The target was a Cupin 2 conserved barrel domain-containing protein from the Terrabacteria group: MIDEKLLQISSYDGEGYLPLIHYGGWRVAVLRYCDELLPQNIGKLQRHDKTDEIFVLLGGECTLFVADGGDSVGEIQALRLEPLKIYNVKKGTWHSHALSPDATVLIVENDDTGGDNSPEVSLTDEQRKRIVELSKA

The starting nanobody, numbered sequentially: QVQLQESGGGLVQPGGSLRLSCAASGSTSIPNAMGWYRQVPGKERELVATIVGDRPYGFADSARGRFTISRGNAKNTVYLQMNNLKPEDTAVYYCWSLEGRGSTPLTWGQGTQVTVSS

This is the structural model for those sequences.
């Protein structure tokens, strides 16, 4: 067994988002399915004001929803992630994501990303319907 | 808005023990994940221990085998039991939580000082 001071190995087999590795200015997290990530259960968008956020689909399915930033949410657009491609959600972009029950997503972002620099906005009923529509495409 | 209250820090001799606690309040739901990180001023912060539900995940190398993380009966409280403390464990210890399972923002507490010295 390699000494952990030489090689850190981390994994996560639970539900939802969990940061696993922190270093300097960045962290690596794993995002796994939970019922909050079903399309019909998505009620918020989030924006990160001080970091881009990298998504890489490792397994299952993930749909990424993005909208132009600012104080108001712009038009919501969706993209189904292709496995192993790197998707970089730019700083200030409103976003959310829907995951299939078997999905696993790798996430990289600034280590100081938290509530004080990551505003959320509740979706209107029309926007919630839009999310569900887009997830079926 | 979730608020985190840390307690249990203090001064202890090398080889001693401390138990840190962190209570989450201001939310109607139990945080899915909670944990601890620590920081020495001027240095990078280090993730110390994580708990998801009642199951421990991830320990820093420096903490493995010496520290234990657990949830209290009320589930919105976590404990960090620190044994066999060493001077290099001296730091401000911050509690953190993830309220939603799909949310990415962490909430941090104000910190509690742990000092290990002869």
């Amino acid at each position: 067994m390699i000494d952990e001071k030489l090689l850190q190995i981390s994994s996560y087999d639970g539900e939802g988002y969990l940061p696993l590795i922190h270093y300097g200015g960045w962290r690596v997290a794993v995002l796994r399915y939970c019922d909050e990530l079903l399309p019909q259960n998505i009620g918020k968008l989030q924006r990160h004001d001080k970091t881009d956020e990298i998504f890489v689909l490792l397994g299952g399915e993930c749909t990424l929803f993005v909208a132009d930033g600012g104080d108001s949410v712009g038009e919501i657009q969706a993209l189904r992630l292709e496995p192993l491609k790197i998707y970089n959600v730019k700083k200030g972009t409103w976003h959310s994501h829907a995951l299939s029950p078997d999905a696993t997503v790798l996430i990289v972002e600034n280590d100081d990303t938290g509530g004080d620099n990551s505003p959320e906005v509740s979706l209107t009923d029309e926007q919630r319907k839009r999310i569900v529509e887009l997830s079926k495409a | 808005q979730v608020q985190l209250q840390e307690s249990g820090g203090g001064l202890v001799q090398p080889g001693g023990s401390l138990r840190l606690s962190c209570a989450a309040s201001g939310s109607t739901s139990i945080p899915n994940a909670m944990g601890w990180y620590r920081q020495v001023p001027g240095k990078e912060r280090e993730l110390v221990a994580t708990i998801v539900g009642d199951r421990p995940y991830g320990f820093a190398d420096s903490a493995r085998g010496r520290f234990t993380i657990s949830r209290g009966n009320a589930k919105n409280t976590v404990y960090l039991q620190m044994n066999n403390l060493k001077p290099e464990d001296t730091a401000v210890y911050y509690c953190w939580s993830l309220e939603g399972r799909g949310s990415t923002p962490l909430t941090w507490g104000q910190g509690t000082q742990v000092t290990v010295s002869s």

All structures and binding effects here were inferred by computation, and none was measured.

## Mutant 1

N32Y replaced a CDR1 asparagine that grazed target Tyr12 and Glu15, and Y57K a CDR2 tyrosine that rested on target Tyr12 and hydrogen-bonded to Asp13 and Gly14. The computed call was worse than the start, which remained the incumbent. Binder Tyr32 gained hydrogen bonds to target Tyr12 and Glu15, but the lysine found no stable partner, probably the greater loss.

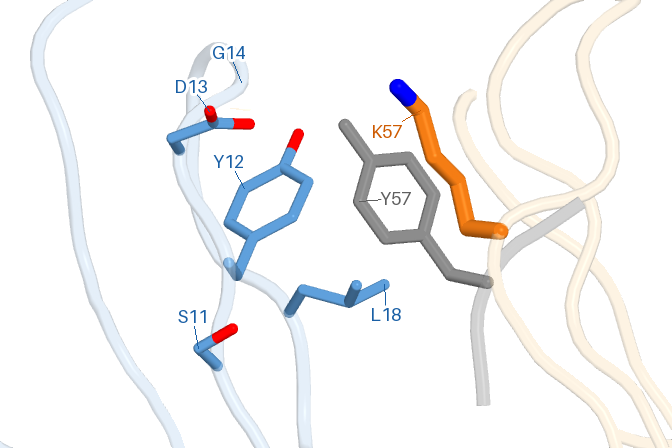
Y57K near target Tyr12, Asp13 and Gly14, with the old side chain gray, the new orange and target residues blue. Dashes in these pictures mark polar contacts in a single prediction; the discussion ignores those that don't recur across predictions.

## Mutant 2

Y57S removed the same ring, while W96F changed a CDR3 tryptophan that brushed target Leu18. Checked in silico, the pair looked like a downgrade. The phenylalanine settled against Leu18, but the serine seemed too short to hold target Tyr12 and Gly14.

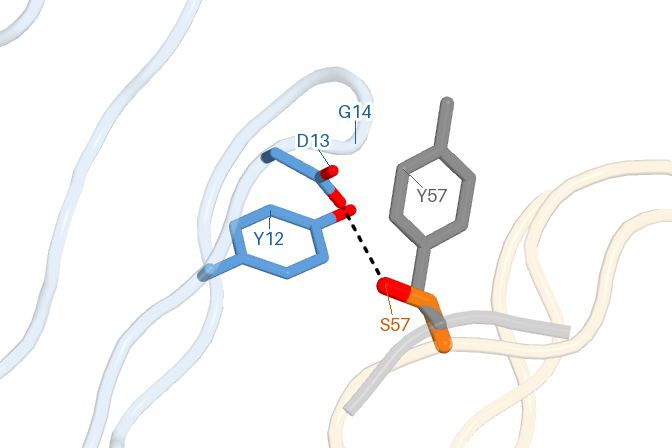
Y57S near target Tyr12, Asp13 and Gly14, with the old binder superposed on the new pose.

## Mutant 3

L98P replaced a leucine lying against target Tyr17 and Leu18, and P105T a proline against target Gln46, Gly114 and Ser118. Predicted binding improved, tentatively, making this the incumbent. The new residues kept only Tyr17 and Gly114, respectively, but binder Trp96 reached target Pro19 and the binder's Thr104 backbone hydrogen-bonded to target Arg27. Relocating the proline may have reseated CDR3.

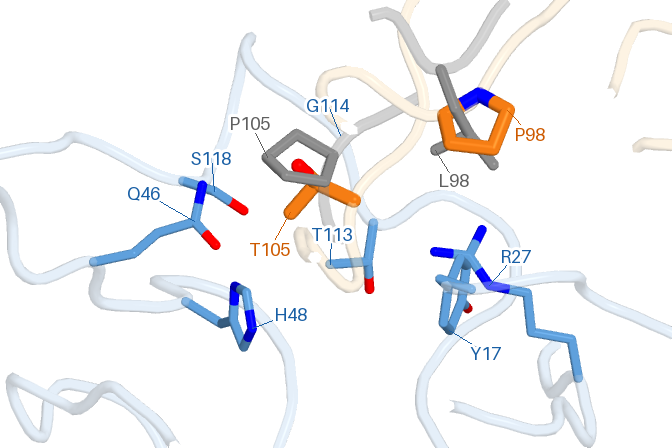
P105T and L98P near target Tyr17, Arg27 and Gly114.

## Mutant 4

R101N removed salt bridges to target Glu15, Asp35 and Glu36, and G102D changed a glycine whose backbone bonded to target Glu36 and His97. T104Y replaced a threonine hydrogen-bonded to target Glu53, and L106P a leucine against target Tyr17, Pro19 and Arg27. In the model, this binder badly underperformed the incumbent. No reliable pose emerged, perhaps because so many anchors changed together.

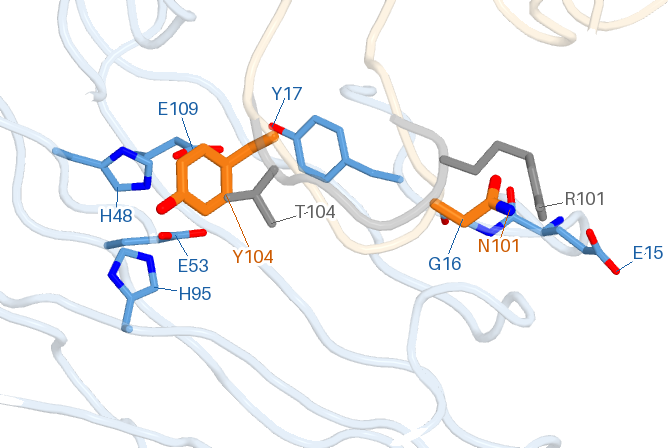
T104Y and R101N superposed on the earlier pose, near target Glu15, Tyr17 and Glu53.

## Mutant 5

T104L and L106E changed two residues resting on target Tyr17. Y57T removed a ring now against target Ser11, Tyr12, Leu18 and Leu20, and E99Y an acid near target Glu120. Set against the incumbent, the variant was predicted to bind far more weakly. It could not be placed reliably, so no contacts explained the loss.

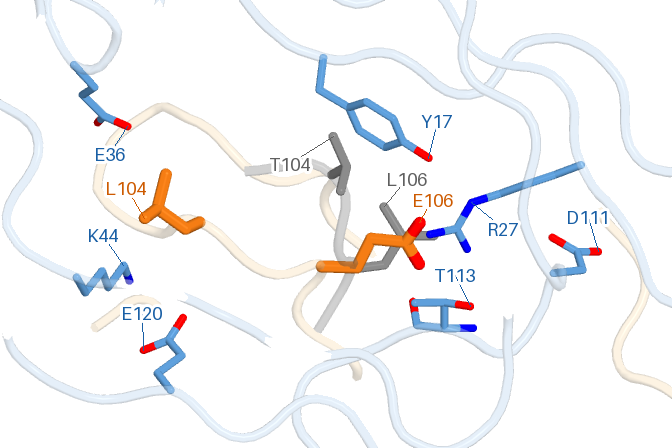
T104L and L106E superposed on the earlier pose, near target Tyr17 and Arg27.

## Mutant 6

G58I altered a glycine without lasting contacts, and G102M the one bonded to target Glu36 and His97. Upon mutation, the complex was predicted to form much less readily. The isoleucine found no partner. The methionine lay against target Glu36, Leu37 and Ile42, but binder Arg101 lost its backbone pairing with target Tyr17, suggesting that added bulk displaced the loop.

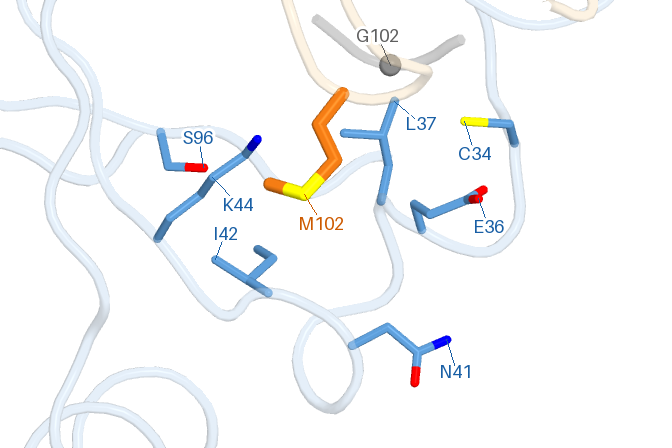
G102M near target Glu36, Leu37 and Ile42.

## Mutant 7

S29F changed a serine with no steady partner, and T105A a threonine against target Gly114. The computed call was no real difference, and neither was kept. The phenylalanine stayed unengaged and the alanine only skimmed the surface. New hydrogen bonds, from binder Arg45 and Glu99 to target Asp111 and Gln46, may have compensated.

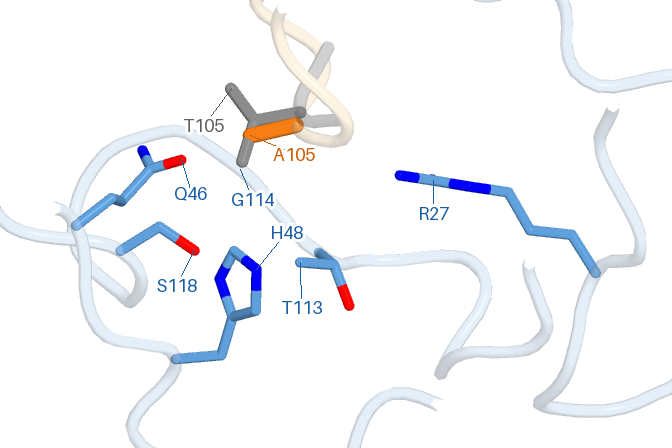
T105A near target Gln46, Gly114 and Ser118.

## Mutant 8

N32Y and T105A returned, at sites beside target Tyr12 and Gly114, joined by P98L against target Tyr17 and G102P at target Glu36 and His97. In silico, this looked like a step down. Binder Pro102 touched target Cys34, Glu36 and Leu37 but lost both backbone hydrogen bonds, plausibly because proline is rigid and lacks an amide hydrogen. Binder Trp96 also left target Pro19.

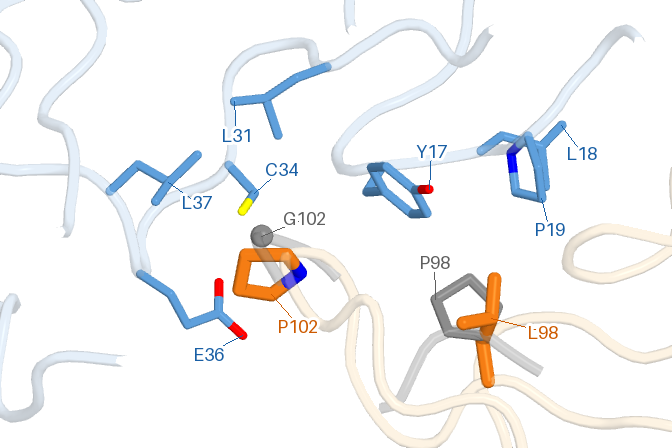
G102P and P98L near target Tyr17, Cys34, Glu36 and Leu37.

## Mutant 9

S103R replaced a serine that grazed target Tyr17 and Gln46, and L106S the leucine on target Tyr17, Pro19 and Arg27. Predicted binding was reduced, tentatively. The arginine formed a salt bridge with target Glu120 but approached the target's positive Lys44. The new serine hydrogen-bonded to Arg27, probably a poor exchange for leucine's nonpolar packing.

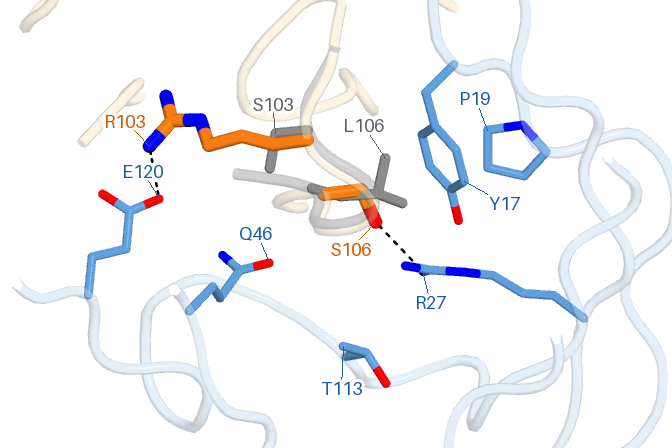
L106S and S103R near target Tyr17, Arg27 and Glu120.

## Mutant 10

L106D changed that leucine again, alongside Y57I at the target's Tyr12 patch, S103Y near target Gln46 and T105Y on target Gly114. The binder carrying them fell far behind the incumbent in modelled binding. The aspartate paired with target Arg27 and both tyrosines found contacts, but the isoleucine kept only target Leu18. Lost packing at binder positions 57 and 106 likely outweighed the gains.

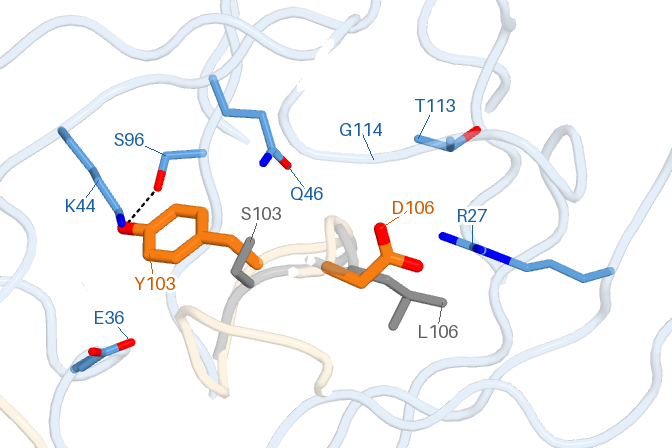
L106D and S103Y near target Arg27, Lys44, Gln46 and Ser96.

## Mutant 11

Y57A removed the ring from target Tyr12, while G102S, S103P and T105I changed residues beside target His97, Gln46 and Gly114, respectively. Against the incumbent, this variant was a much weaker predicted binder. The isoleucine met target Thr113, Gly114 and Ser118, but the alanine held nothing, and binder Ser102 bonded to target Glu36 while losing His97. Either loss could have contributed.

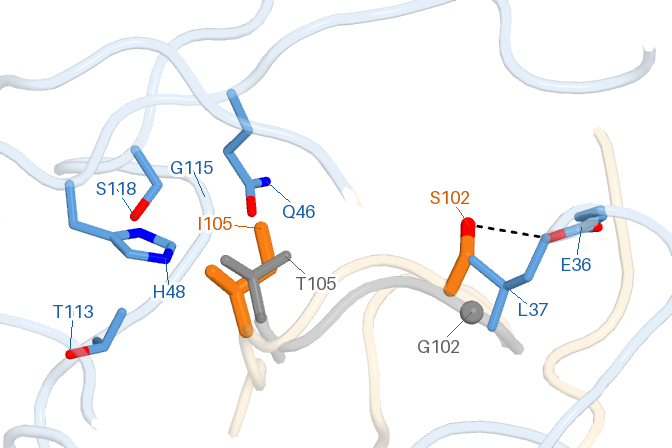
T105I and G102S near target Glu36, Leu37, Thr113 and Ser118.

## Mutant 12

T104V removed the hydroxyl from a threonine bonded to target Glu53 and Arg27. With it came E99Y, G102N and T105Y, beside target Glu120, His97 and Gly114. With these mutations, the complex was expected to form far less readily. Binder Tyr105 made broad contact, but the valine lost both bonds, and binder Arg101 lost its salt bridge to target Glu36. Extra surface apparently could not replace those polar interactions.

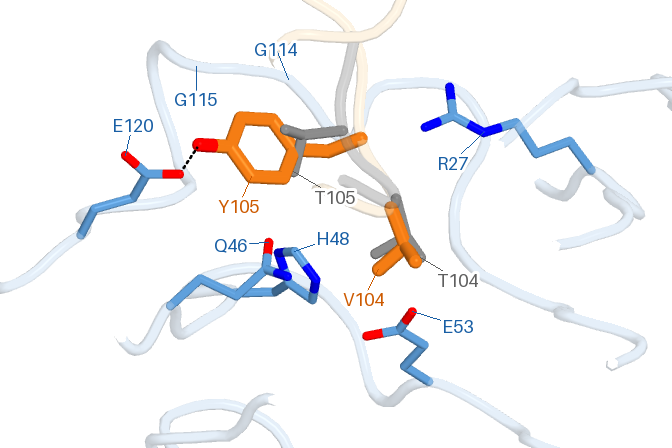
T104V and T105Y near target Arg27, His48, Glu53 and Glu120.

## Mutant 13

Y57F deleted the hydroxyl bonded to the target's Ser11 backbone, and L106Q replaced the leucine on target Tyr17, Pro19 and Arg27. The computed call was far worse. The phenylalanine retained most of the ring's packing. The glutamine hydrogen-bonded to target Arg27 and Asp111 but left Tyr17 and Pro19, and binder Trp108 slipped off target Asp112 and Thr113. This again implicated losing the leucine, without isolating it.

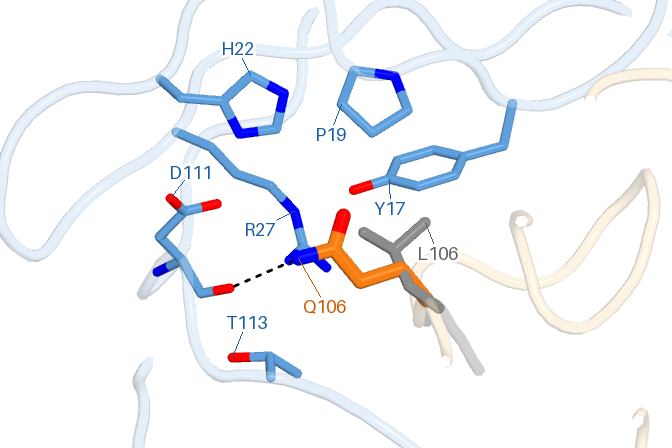
L106Q near target Tyr17, Pro19, Arg27 and Asp111.

## Mutant 14

N32Y and Y57K revisited the residues beside target Tyr12, while E99Y removed the acid near target Glu120 and S103D replaced the serine grazing target Tyr17 and Gln46. Checked in silico, the set looked like an upgrade and became the incumbent.

Binder Asp103 formed a salt bridge with target Lys44, though near Glu120, and binder Tyr99 rested on target Gly115. This time the binder's Lys57 bonded to the target's Ser11 backbone and lay against Leu18, while binder Tyr32 bonded to the target's Tyr17 backbone. Since N32Y and Y57K had lost as a pair, their value probably depended on the altered CDR3.

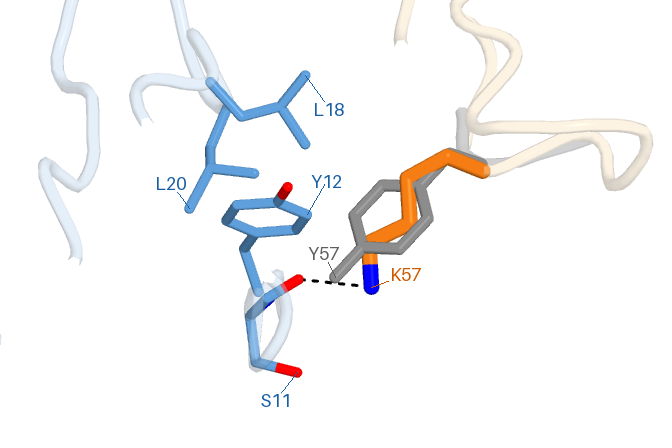
Y57K near target Ser11, Tyr12, Leu18 and Leu20.

## Mutant 15

Y32F removed the hydroxyl bonded to target Tyr17, Y99V the ring on target Gly115, D103W the charge facing target Lys44, and L106G the side chain on target Tyr17, Pro19 and Arg27. Predicted binding was sharply reduced. The phenylalanine met target Tyr12 and the tryptophan lay along Lys44, but the valine disengaged and the glycine kept only backbone pairing with Gly115. The missing salt bridge and leucine were plausible causes.

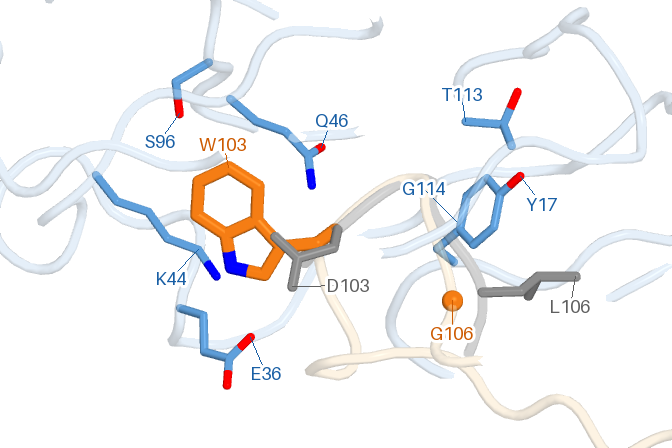
L106G and D103W near target Tyr17, Lys44, Gln46 and Ser96.

## Mutant 16

K57Y, Y99E, D103S and T105P restored starting residues at sites touching target Ser11, Gly115, Lys44 and Gly114, respectively. Upon reversion, the modelled complex formed less readily. The tyrosine regained target Tyr12 and Asp13, and the proline target Gln46 and Ser118. However, the Lys44 salt bridge vanished and binder Glu99 again faced target Glu120, suggesting an electrostatic cost.

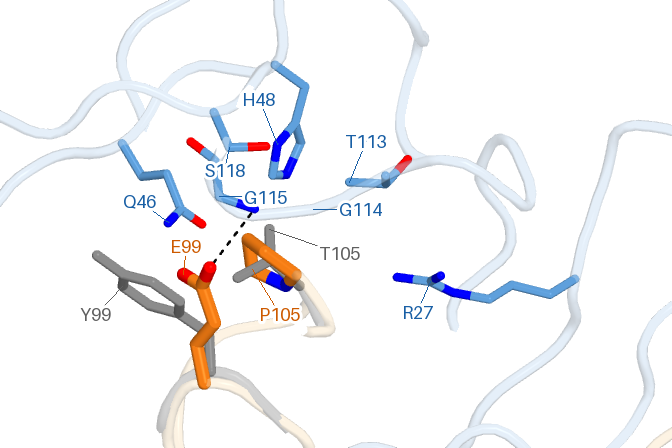
T105P and Y99E near target Gln46, Gly114, Gly115 and Ser118.

## What the predictions favored

The best design was mutant 14: QVQLQESGGGLVQPGGSLRLSCAASGSTSIPYAMGWYRQVPGKERELVATIVGDRPKGFADSARGRFTISRGNAKNTVYLQMNNLKPEDTAVYYCWSPYGRGDTTLTWGQGTQVTVSS

It carried N32Y, Y57K, L98P, E99Y, S103D and P105T, and was predicted to bind far better than the start, with moderate confidence in its interface.

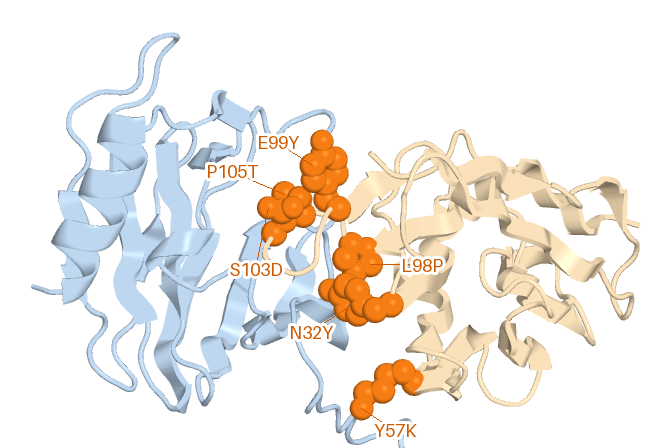
The final complex, with the target pale blue, the binder pale orange and side chains differing from the start as orange spheres.

The predictions favored preserving the binder's CDR3 core: cationic Arg101 for target Glu15 and Glu36, compact Gly102 beside target His97, Thr104's hydroxyl for target Glu53, and nonpolar Leu106 on target Tyr17, Pro19 and Arg27. Every mutant altering these lost, although none changed one alone. Framework contacts added support, including binder Arg64 with target Glu4 and binder Trp108 along target Asp112 to Gly114.

Around that core, the models preferred combinations in the binder: proline at 98 with threonine at 105, then tyrosines at 32 and 99, lysine at 57 and an acid at 103 facing target Lys44. They disfavored designs that shortened binder position 57, enlarged 102, or traded Leu106's packing for polar contacts, even when a new hydrogen bond or salt bridge appeared.